Reading a BLUF domain interface, one swap at a time

The target here is a BLUF domain-containing protein from Flavobacteriaceae; BLUF domains are known for sensing blue light through a bound flavin. The binder is an 88-residue minibinder. Nothing below was measured in a lab: the structures and the binding outcomes are all computational predictions.

Target sequence: MLKAICYISTIKSKTSQEDLDNLSYFVSSKNNELDITGILIIQQGHFFQIMEGVQTKVETIFDKIKKDSRHSGLIKLLETKIDYRIFEDYESGNFSVIKDFSNLKKLRIYFNWIKEANILEVDELITLTNTFLNYNQRL

Starting binder sequence: EQEVDLKITKELQPDGSLVLFFRAIYKDKKGKEREETIKIQIRRDPKTGKFVYKQINPEILNSGSKVVDKIAPFAQIYAQQYVNRINQ

Computed backbone of the complex, before any changes:
């Protein structure tokens, strides 16, 4: 059974760029090992992540994320059974870490494509992602 | 600091409006489970024909809850994104 989990959290203020780069590599590498697809957006002091995969693997990784000292104030935004992966075709199914405008643009193009294909199950994840991106821009 | 499980649900009302429920579930400092809910109504504005939104339980913002204070801006922006999509 496949599961999706989506969360937002606050990056601890002492976290260096080197720490974030190391985290990004570790997150993408580990998720790919476990056949977890999705995205991690790092923007303006916050993490936003969508994870899709086999239920037990997603749950195990999320439990480790909740205990990770590099962030705090975690809010779980979605936890649901899924029948198929939304990010299977995004970046060839590799888990993606998004830190810049170019990769945000690619994500928006991908979302427009799957919305035009009338894949209604993705509407909630698109809404949550856009909410996060607009929340951080109201500084 | 504390983990919050935010459950977002939608319920069609008998009057044809839609209510978004932002249910924040967490454990307080004493370890007791708490649930606090922000409610945002979506309805069609009869003057413009466009969908609009409004929080219908604004008194919760005076509760002193730091969790509500954290979730409330997110809920407003979520409702705006939702309305933007259905008005297209």
């Amino acid at each position: 059974m496949l599961k999706a989990i989506c969360y937002i959290s606050t990056i601890k203020s002492k976290t260096s760029q080197e720490d974030l780069d190391n985290l990004s590599y570790f997150v993408s590498s580990k998720n790919n090992e476990l056949d977890i697809t999705g995205i991690l957006i790092i923007q303006q002091g916050h993490f936003f992540q969508i994870m899709e995969g086999v239920q037990t693997k997603v749950e195990t990784i999320f439990d480790k994320i909740k205990k990770d000292s590099r962030h705090s104030g975690l809010i779980k935004l979605l936890e649901t059974k899924i029948d198929y992966r939304i990010f299977e075709d995004y970046e060839s199914g590799n888990f993606s870490v998004i830190k810049d405008f170019s990769n945000l643009k690619k994500l928006r193009i991908y979302f427009n494509w799957i919305k035009e294909a009338n894949i209604l199950e993705v509407d909630e994840l698109i809404t949550l992602t856009n909410t996060f991106l607009n929340y951080n821009q109201r500084l | 600091e504390q983990e919050v499980d935010l459950k977002i649900t939608k319920e069609l009302q008998p009057d044809g409006s839609l209510v978004l429920f932002f249910r924040a579930i967490y454990k307080d400092k004493k370890g007791k489970e708490r649930e606090e809910t922000i409610k945002i109504q979506i309805r069609r504005d009869p003057k413009t024909g466009k969908f609009v939104y409004k929080q219908i339980n604004p008194e919760i913002l005076n509760s002193g809850s730091k969790v509500v204070d954290k979730i409330a801006p997110f809920a407003q922006i979520y409702a705006q994104q939702y309305v933007n999509r259905i008005n297209q």

In the starting model, the binder touches the target with two elements. Its first strand runs beside the target strand around Leu74, Ile75 and Lys76. There, binder Val4 and Leu6 make backbone hydrogen bonds and rest their side chains on Ile75, while Glu3, Asp5 and Lys10 form salt bridges with target Lys66, Lys76 and Glu124. The binder's second helix lies against target helix residues from Asp123 to Asn134 and reaches the tail around Tyr135. Phe74 sits among Leu77, Leu128 and Thr131, Tyr78 hydrogen-bonds to Glu124, and Arg85 pairs with Asp123. This design is the first baseline. Each mutant is compared with the baseline of the moment, and replaces it only if binding is predicted to improve.

How would binding to the target shift if the binder took on V4L and I8V together?

Prediction: It would likely weaken, and by a lot. Both residues are on the first strand. In the baseline, Val4 pairs through its backbone with target Leu74 and Lys76 and covers Ile75, while Ile8 only grazes Glu124 and Leu128. The model places neither new side chain reliably. Both swaps keep the surface greasy and change only size and shape, so fit may be the issue, but the pair can't be split. The baseline stays.

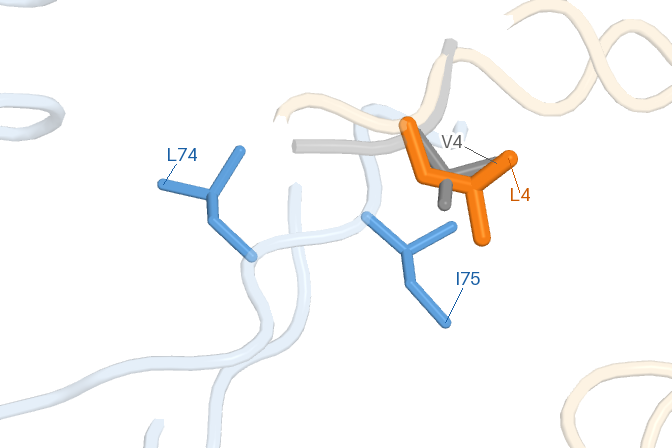
Close-up of V4L, with the old side chain in gray, the new one in orange and target residues Leu74 and Ile75 in blue. In every panel, a dashed line is a polar contact in that particular model; the discussion ignores those that don't recur across predictions.

Does combining D5Y with K70L cost us anything in binding to the target?

Prediction: Yes, some binding is lost. Asp5, on the first strand, forms a salt bridge with target Lys76. Lys70, on the second helix, hydrogen-bonds to the backbone of Gly73 and lies over Ile75. Neither replacement settles into a dependable position. Tyrosine and leucine both lack the charge they replace, which may explain the loss, though this mutant can't say which swap matters more. The baseline is unchanged.

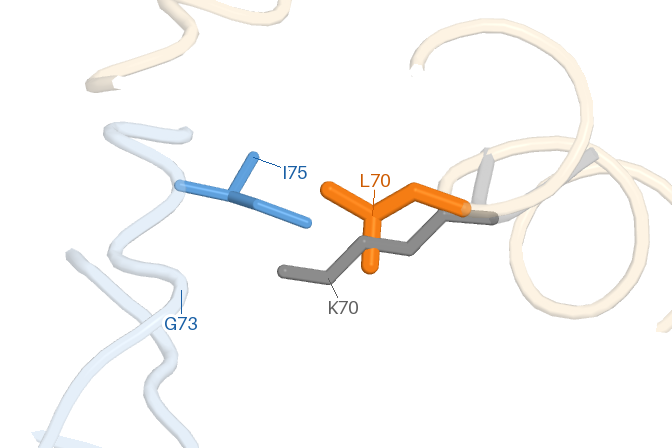
Close-up of K70L beside target residues Gly73 and Ile75.

True or false: F74Y strengthens binding to the target.

Prediction: False; binding gets weaker. Phe74 faces the target from the middle of the second helix, nestled against Leu77, Leu128 and Thr131. The modelled tyrosine has no trustworthy placement there. It is still aromatic but carries a polar hydroxyl, which probably suits this mostly greasy spot less well. Phenylalanine stays in the baseline.

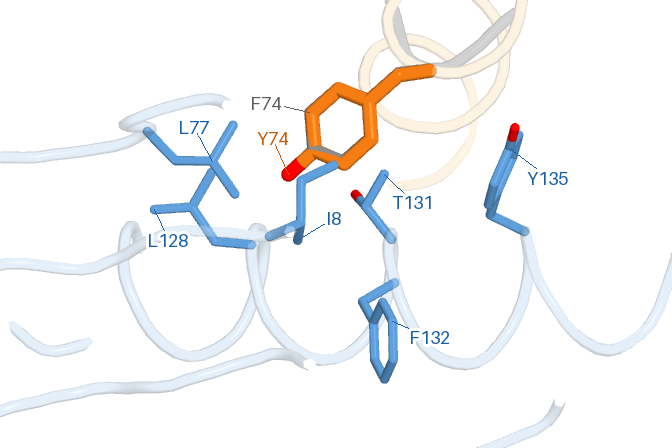
Close-up of F74Y, with target residues including Leu77, Leu128 and Thr131.

Is complex formation with the target favoured or disfavoured by K70L alone?

Prediction: Disfavoured. Now the helix swap is tested without any change at Asp5, and the predicted loss is still there. Lysine both reaches the backbone of target Gly73 and covers Ile75. Leucine could in principle keep the greasy half of that job, but its side chain can't hydrogen-bond, and the model finds no firm position for it. Losing the polar contact is the likely reason. Lys70 remains.

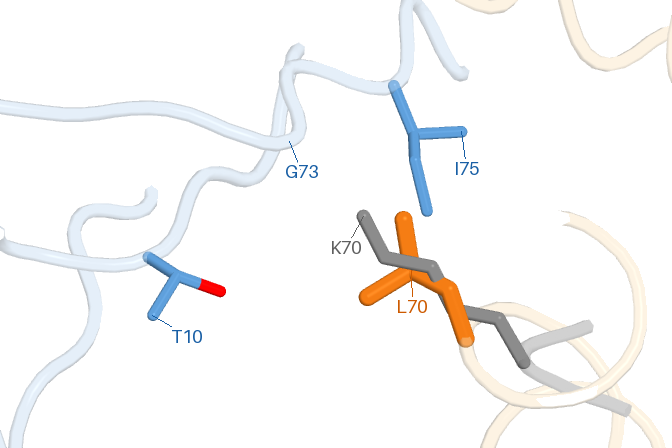
Close-up of K70L, with target residues Thr10, Gly73 and Ile75.

True or false: the F74L variant binds the target less tightly than the baseline does.

Prediction: True, it binds less tightly. This swap keeps position 74 greasy but removes the aromatic ring that sits against target Leu77, Leu128 and Thr131. The leucine's placement is uncertain in the model. Leucine is smaller than phenylalanine, so it probably fills the space less completely. The baseline keeps Phe74.

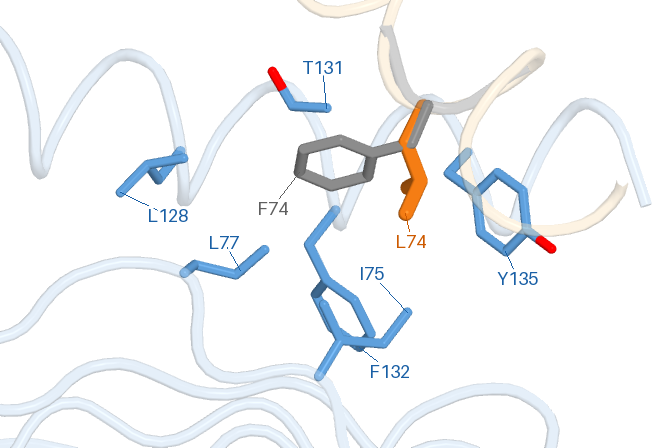
Close-up of F74L, with target residues including Leu77, Leu128 and Thr131.

How would binding to the target shift if the binder took on L6Y?

Prediction: It would likely weaken sharply. Leu6 lies in the first strand, where its backbone hydrogen-bonds with target Lys76 and its side chain covers Ile75. The tyrosine gets no reliable pose. It is bulkier and more polar than leucine, and a poor fit against Ile75 is a reasonable guess at the cause. The swap is dropped.

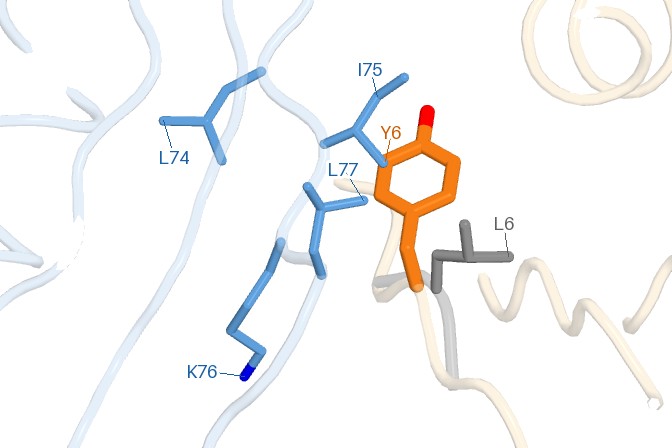
Close-up of L6Y, laid onto the earlier design's pose, near target residues Leu74, Ile75, Lys76 and Leu77.

Does P73H cost us anything in binding to the target?

Prediction: No, it gains binding. Position 73 is on the second helix, near the target's tail. Proline merely brushes Tyr135. In the model, histidine hydrogen-bonds to the backbone of Tyr135 and rests against both Tyr135 and Leu139. The likely benefit is a side chain that is polar and aromatic at once, where proline is neither. This mutant becomes the new baseline, so His73 is carried forward.

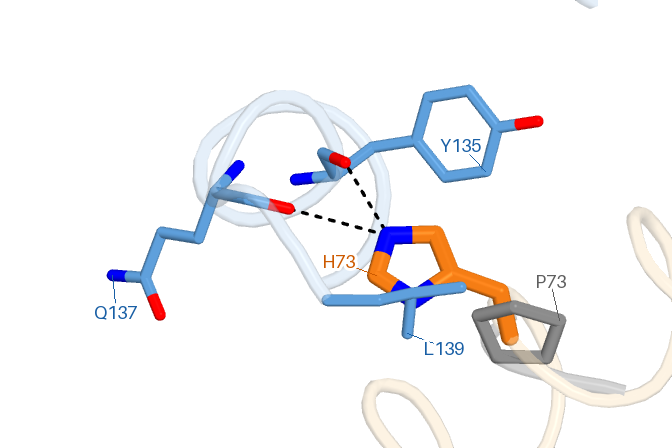
Close-up of P73H, with target residues Tyr135, Gln137 and Leu139.

True or false: V4P plus R85F strengthens binding to the target.

Prediction: False; binding gets much weaker. Val4 is paired backbone to backbone with target Leu74 and Lys76, while Arg85, far along the second helix, forms a salt bridge with Asp123 and a hydrogen bond to Thr127. Neither new residue is placed with confidence. Proline is a poor partner for backbone pairing and phenylalanine has no charge to offer Asp123, so either could do harm; the pair leaves their shares unknown. The His73 baseline stands.

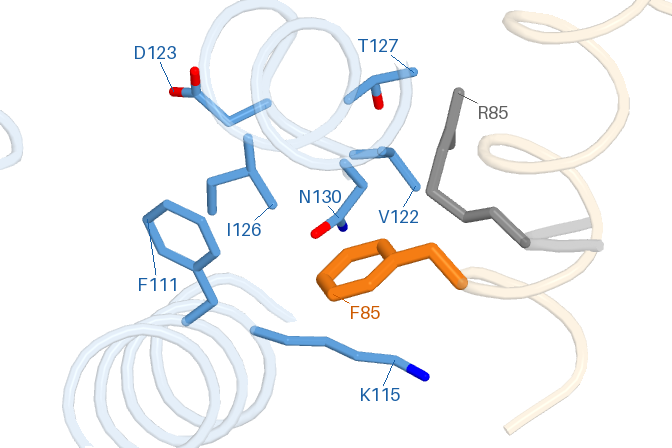
Close-up of R85F, with target residues including Asp123, Thr127 and Asn130.

Is complex formation with the target favoured or disfavoured by E3K?

Prediction: Disfavoured, strongly. Glu3 sits in the loop just before the first strand, up against target Lys66. The swap puts a positive side chain where a negative one faced a positive partner, and the model can't settle the new lysine. Repulsion between like charges is the probable reason. Glu3 is kept.

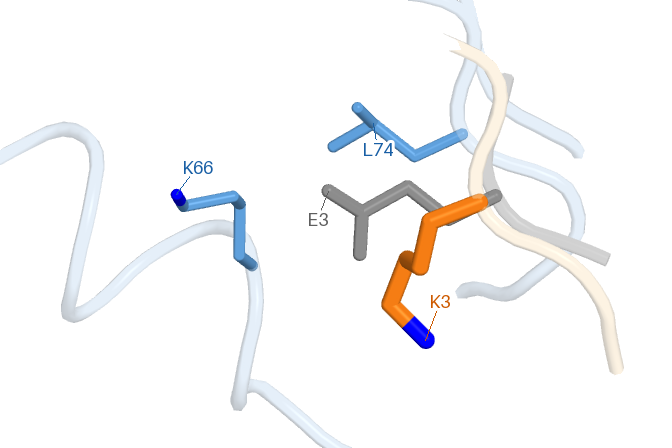
Close-up of E3K, with target residues Lys66 and Leu74.

True or false: the F74Y and I77M double mutant binds the target less tightly than the baseline does.

Prediction: True, it binds far less tightly. In this baseline Phe74 touches Leu77, Leu128, Thr131 and Tyr135, and Ile77, one helix turn on, covers Thr131, Asn134 and Tyr135. Both new side chains lack a dependable pose. F74Y was already predicted to hurt by itself in the starting design, so it probably contributes here, but I77M has not been tested alone and its share is open. Neither swap is kept.

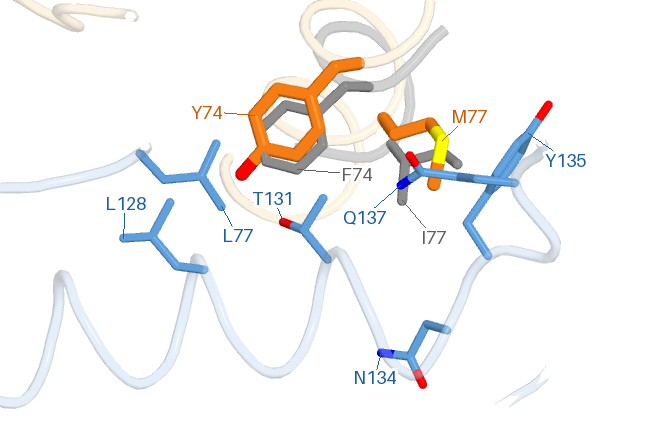
Close-up of I77M and F74Y, with target residues including Leu128, Thr131, Asn134 and Tyr135.

How would binding to the target shift if the binder took on K70R and I77H together?

Prediction: It would probably not shift. Yet the modelled contacts change a good deal. Arg70 hydrogen-bonds to the backbone of Gly73 and covers Gly73 and Ile75, where the baseline's lysine only covers Ile75. His77 hydrogen-bonds to the backbone of Asn134 and Tyr135 and touches Leu139, but gives up isoleucine's contact with Thr131. Elsewhere, binder Glu1 gains a hydrogen bond to Thr10 and Gln80 reaches Leu139. Gains and losses may cancel, though the pair doesn't show how. The baseline stays as it was.

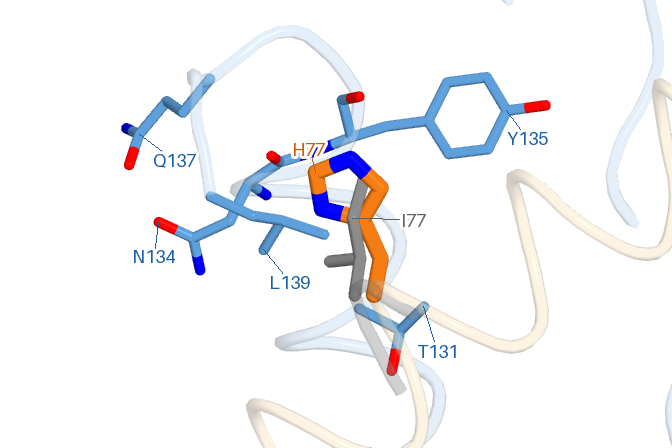
Close-up of I77H, with target residues including Thr131, Asn134, Tyr135 and Leu139.

Does I8T cost us anything in binding to the target?

Prediction: Yes, a great deal of binding is lost. Ile8 is on the first strand and only grazes target Glu124 and Leu128; the threonine still grazes Glu124 but no longer meets Leu128. Threonine is smaller and more polar, yet so slight a change in contact doesn't account for so large a predicted loss. The cause may lie outside the interface. Ile8 stays.

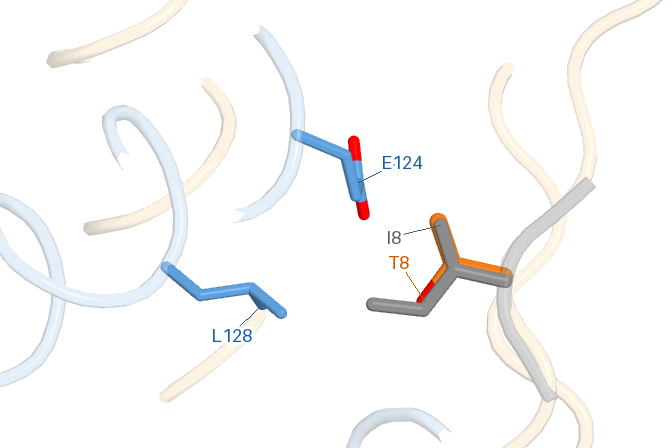
Close-up of I8T, with target residues Glu124 and Leu128.

True or false: Q81R strengthens binding to the target.

Prediction: False; binding gets much weaker. Gln81 is on the second helix, resting against target Asn130 and Thr131. The arginine is longer and positively charged, and the model gives it no settled position. Its bulk or its charge may be unwelcome here, but the contacts don't say which. The baseline keeps glutamine.

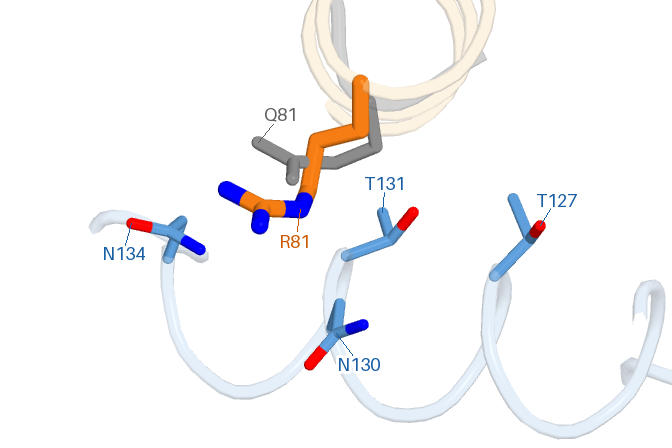
Close-up of Q81R, with target residues Thr127, Asn130, Thr131 and Asn134.

Is complex formation with the target favoured or disfavoured by K70R alone?

Prediction: Favoured. Without I77H alongside, the arginine is expected to help. It hydrogen-bonds to the backbone of target Gly73 and lies against Gly73 and Ile75, while the baseline's lysine only covers Ile75. The extra polar contact is the likely source of the gain. It also suggests that I77H was offsetting this benefit in the earlier pair. Arg70 joins His73 in the new baseline.

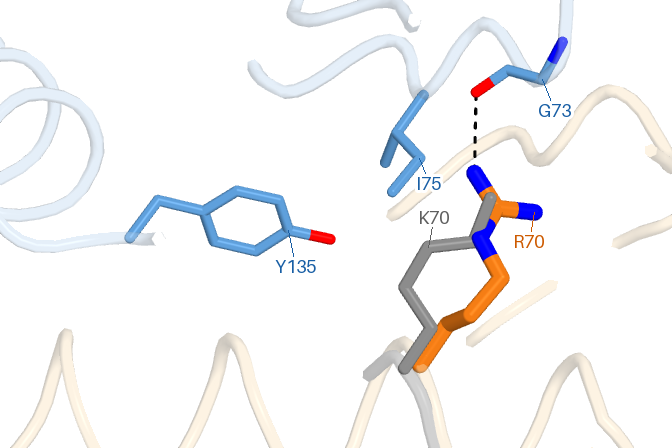
Close-up of K70R, with target residues Gly73, Ile75 and Tyr135.

True or false: the variant with Y53R and Q81E binds the target less tightly than the baseline does.

Prediction: False; it binds more tightly. Tyr53, on the binder's fourth strand, has no lasting contact with the target, and Arg53 only skims Leu139. At position 81, glutamine rests on Asn130 and Thr131; glutamate gives up Thr131 but hydrogen-bonds to Asn130. That new bond is the clearest visible gain, though the two swaps came together and the credit can't be assigned. Both are carried into the new baseline.

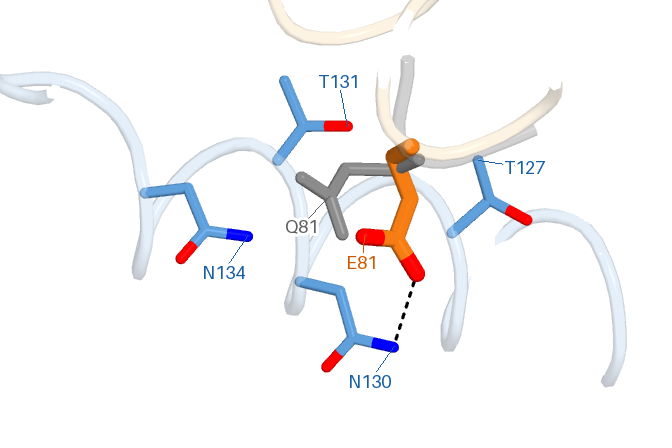
Close-up of Q81E, with target residues Thr127, Asn130, Thr131 and Asn134.

How would binding to the target shift if the binder took on Q76W?

Prediction: It would probably not shift. Gln76, on the second helix, leans on target Leu139. The much larger, aromatic tryptophan makes no lasting contact in the model. Since losing the touch on Leu139 changes so little, that contact probably contributes little to begin with. The baseline keeps Gln76.

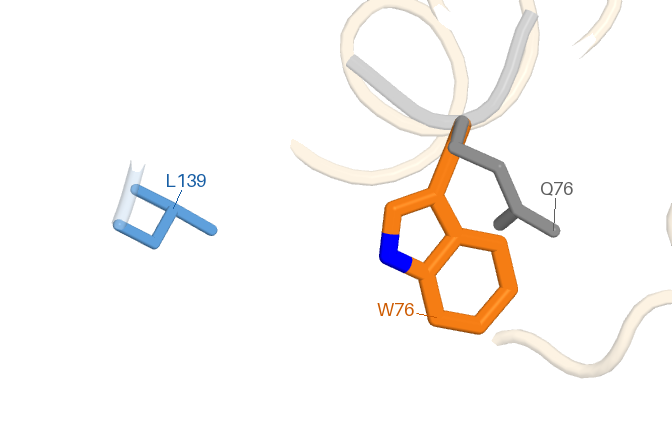
Close-up of Q76W, with target residue Leu139.

The best design is therefore the starting binder with P73H, K70R, Y53R and Q81E, and it is predicted to bind far better than the start.

Final binder sequence: EQEVDLKITKELQPDGSLVLFFRAIYKDKKGKEREETIKIQIRRDPKTGKFVRKQINPEILNSGSKVVDRIAHFAQIYAQEYVNRINQ

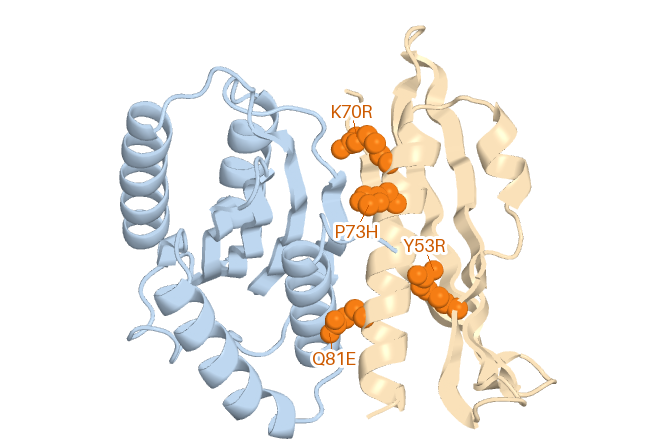
The whole final complex, with the target in pale blue, the binder in pale orange and the side chains that differ from the start as orange spheres.

What does this target want from a binder? The predictions favor a first strand that stays paired with Leu74 and Lys76, with leucine at position 6 over Ile75. Valine at position 4 is the safe choice, though both swaps there came with others. Position 3 wants a negative charge facing Lys66, not a positive one. Position 8 should stay isoleucine, even though its contacts don't explain why.

On the second helix, position 74 wants phenylalanine: tyrosine and leucine are both predicted to be worse. Position 70 wants a long side chain that can reach the backbone of Gly73 and cover Ile75, so arginine is favored over lysine, and leucine should be avoided. Position 73 benefits from histidine meeting Tyr135. Position 81 should not be arginine; glutamate looks promising, but its only test came with Y53R. Isoleucine at 77 looks better than histidine and is probably best left alone, while position 76 seems forgiving. Arg85 still hydrogen-bonds to Thr127 in the final model and is worth keeping, though its one swap was never tested separately.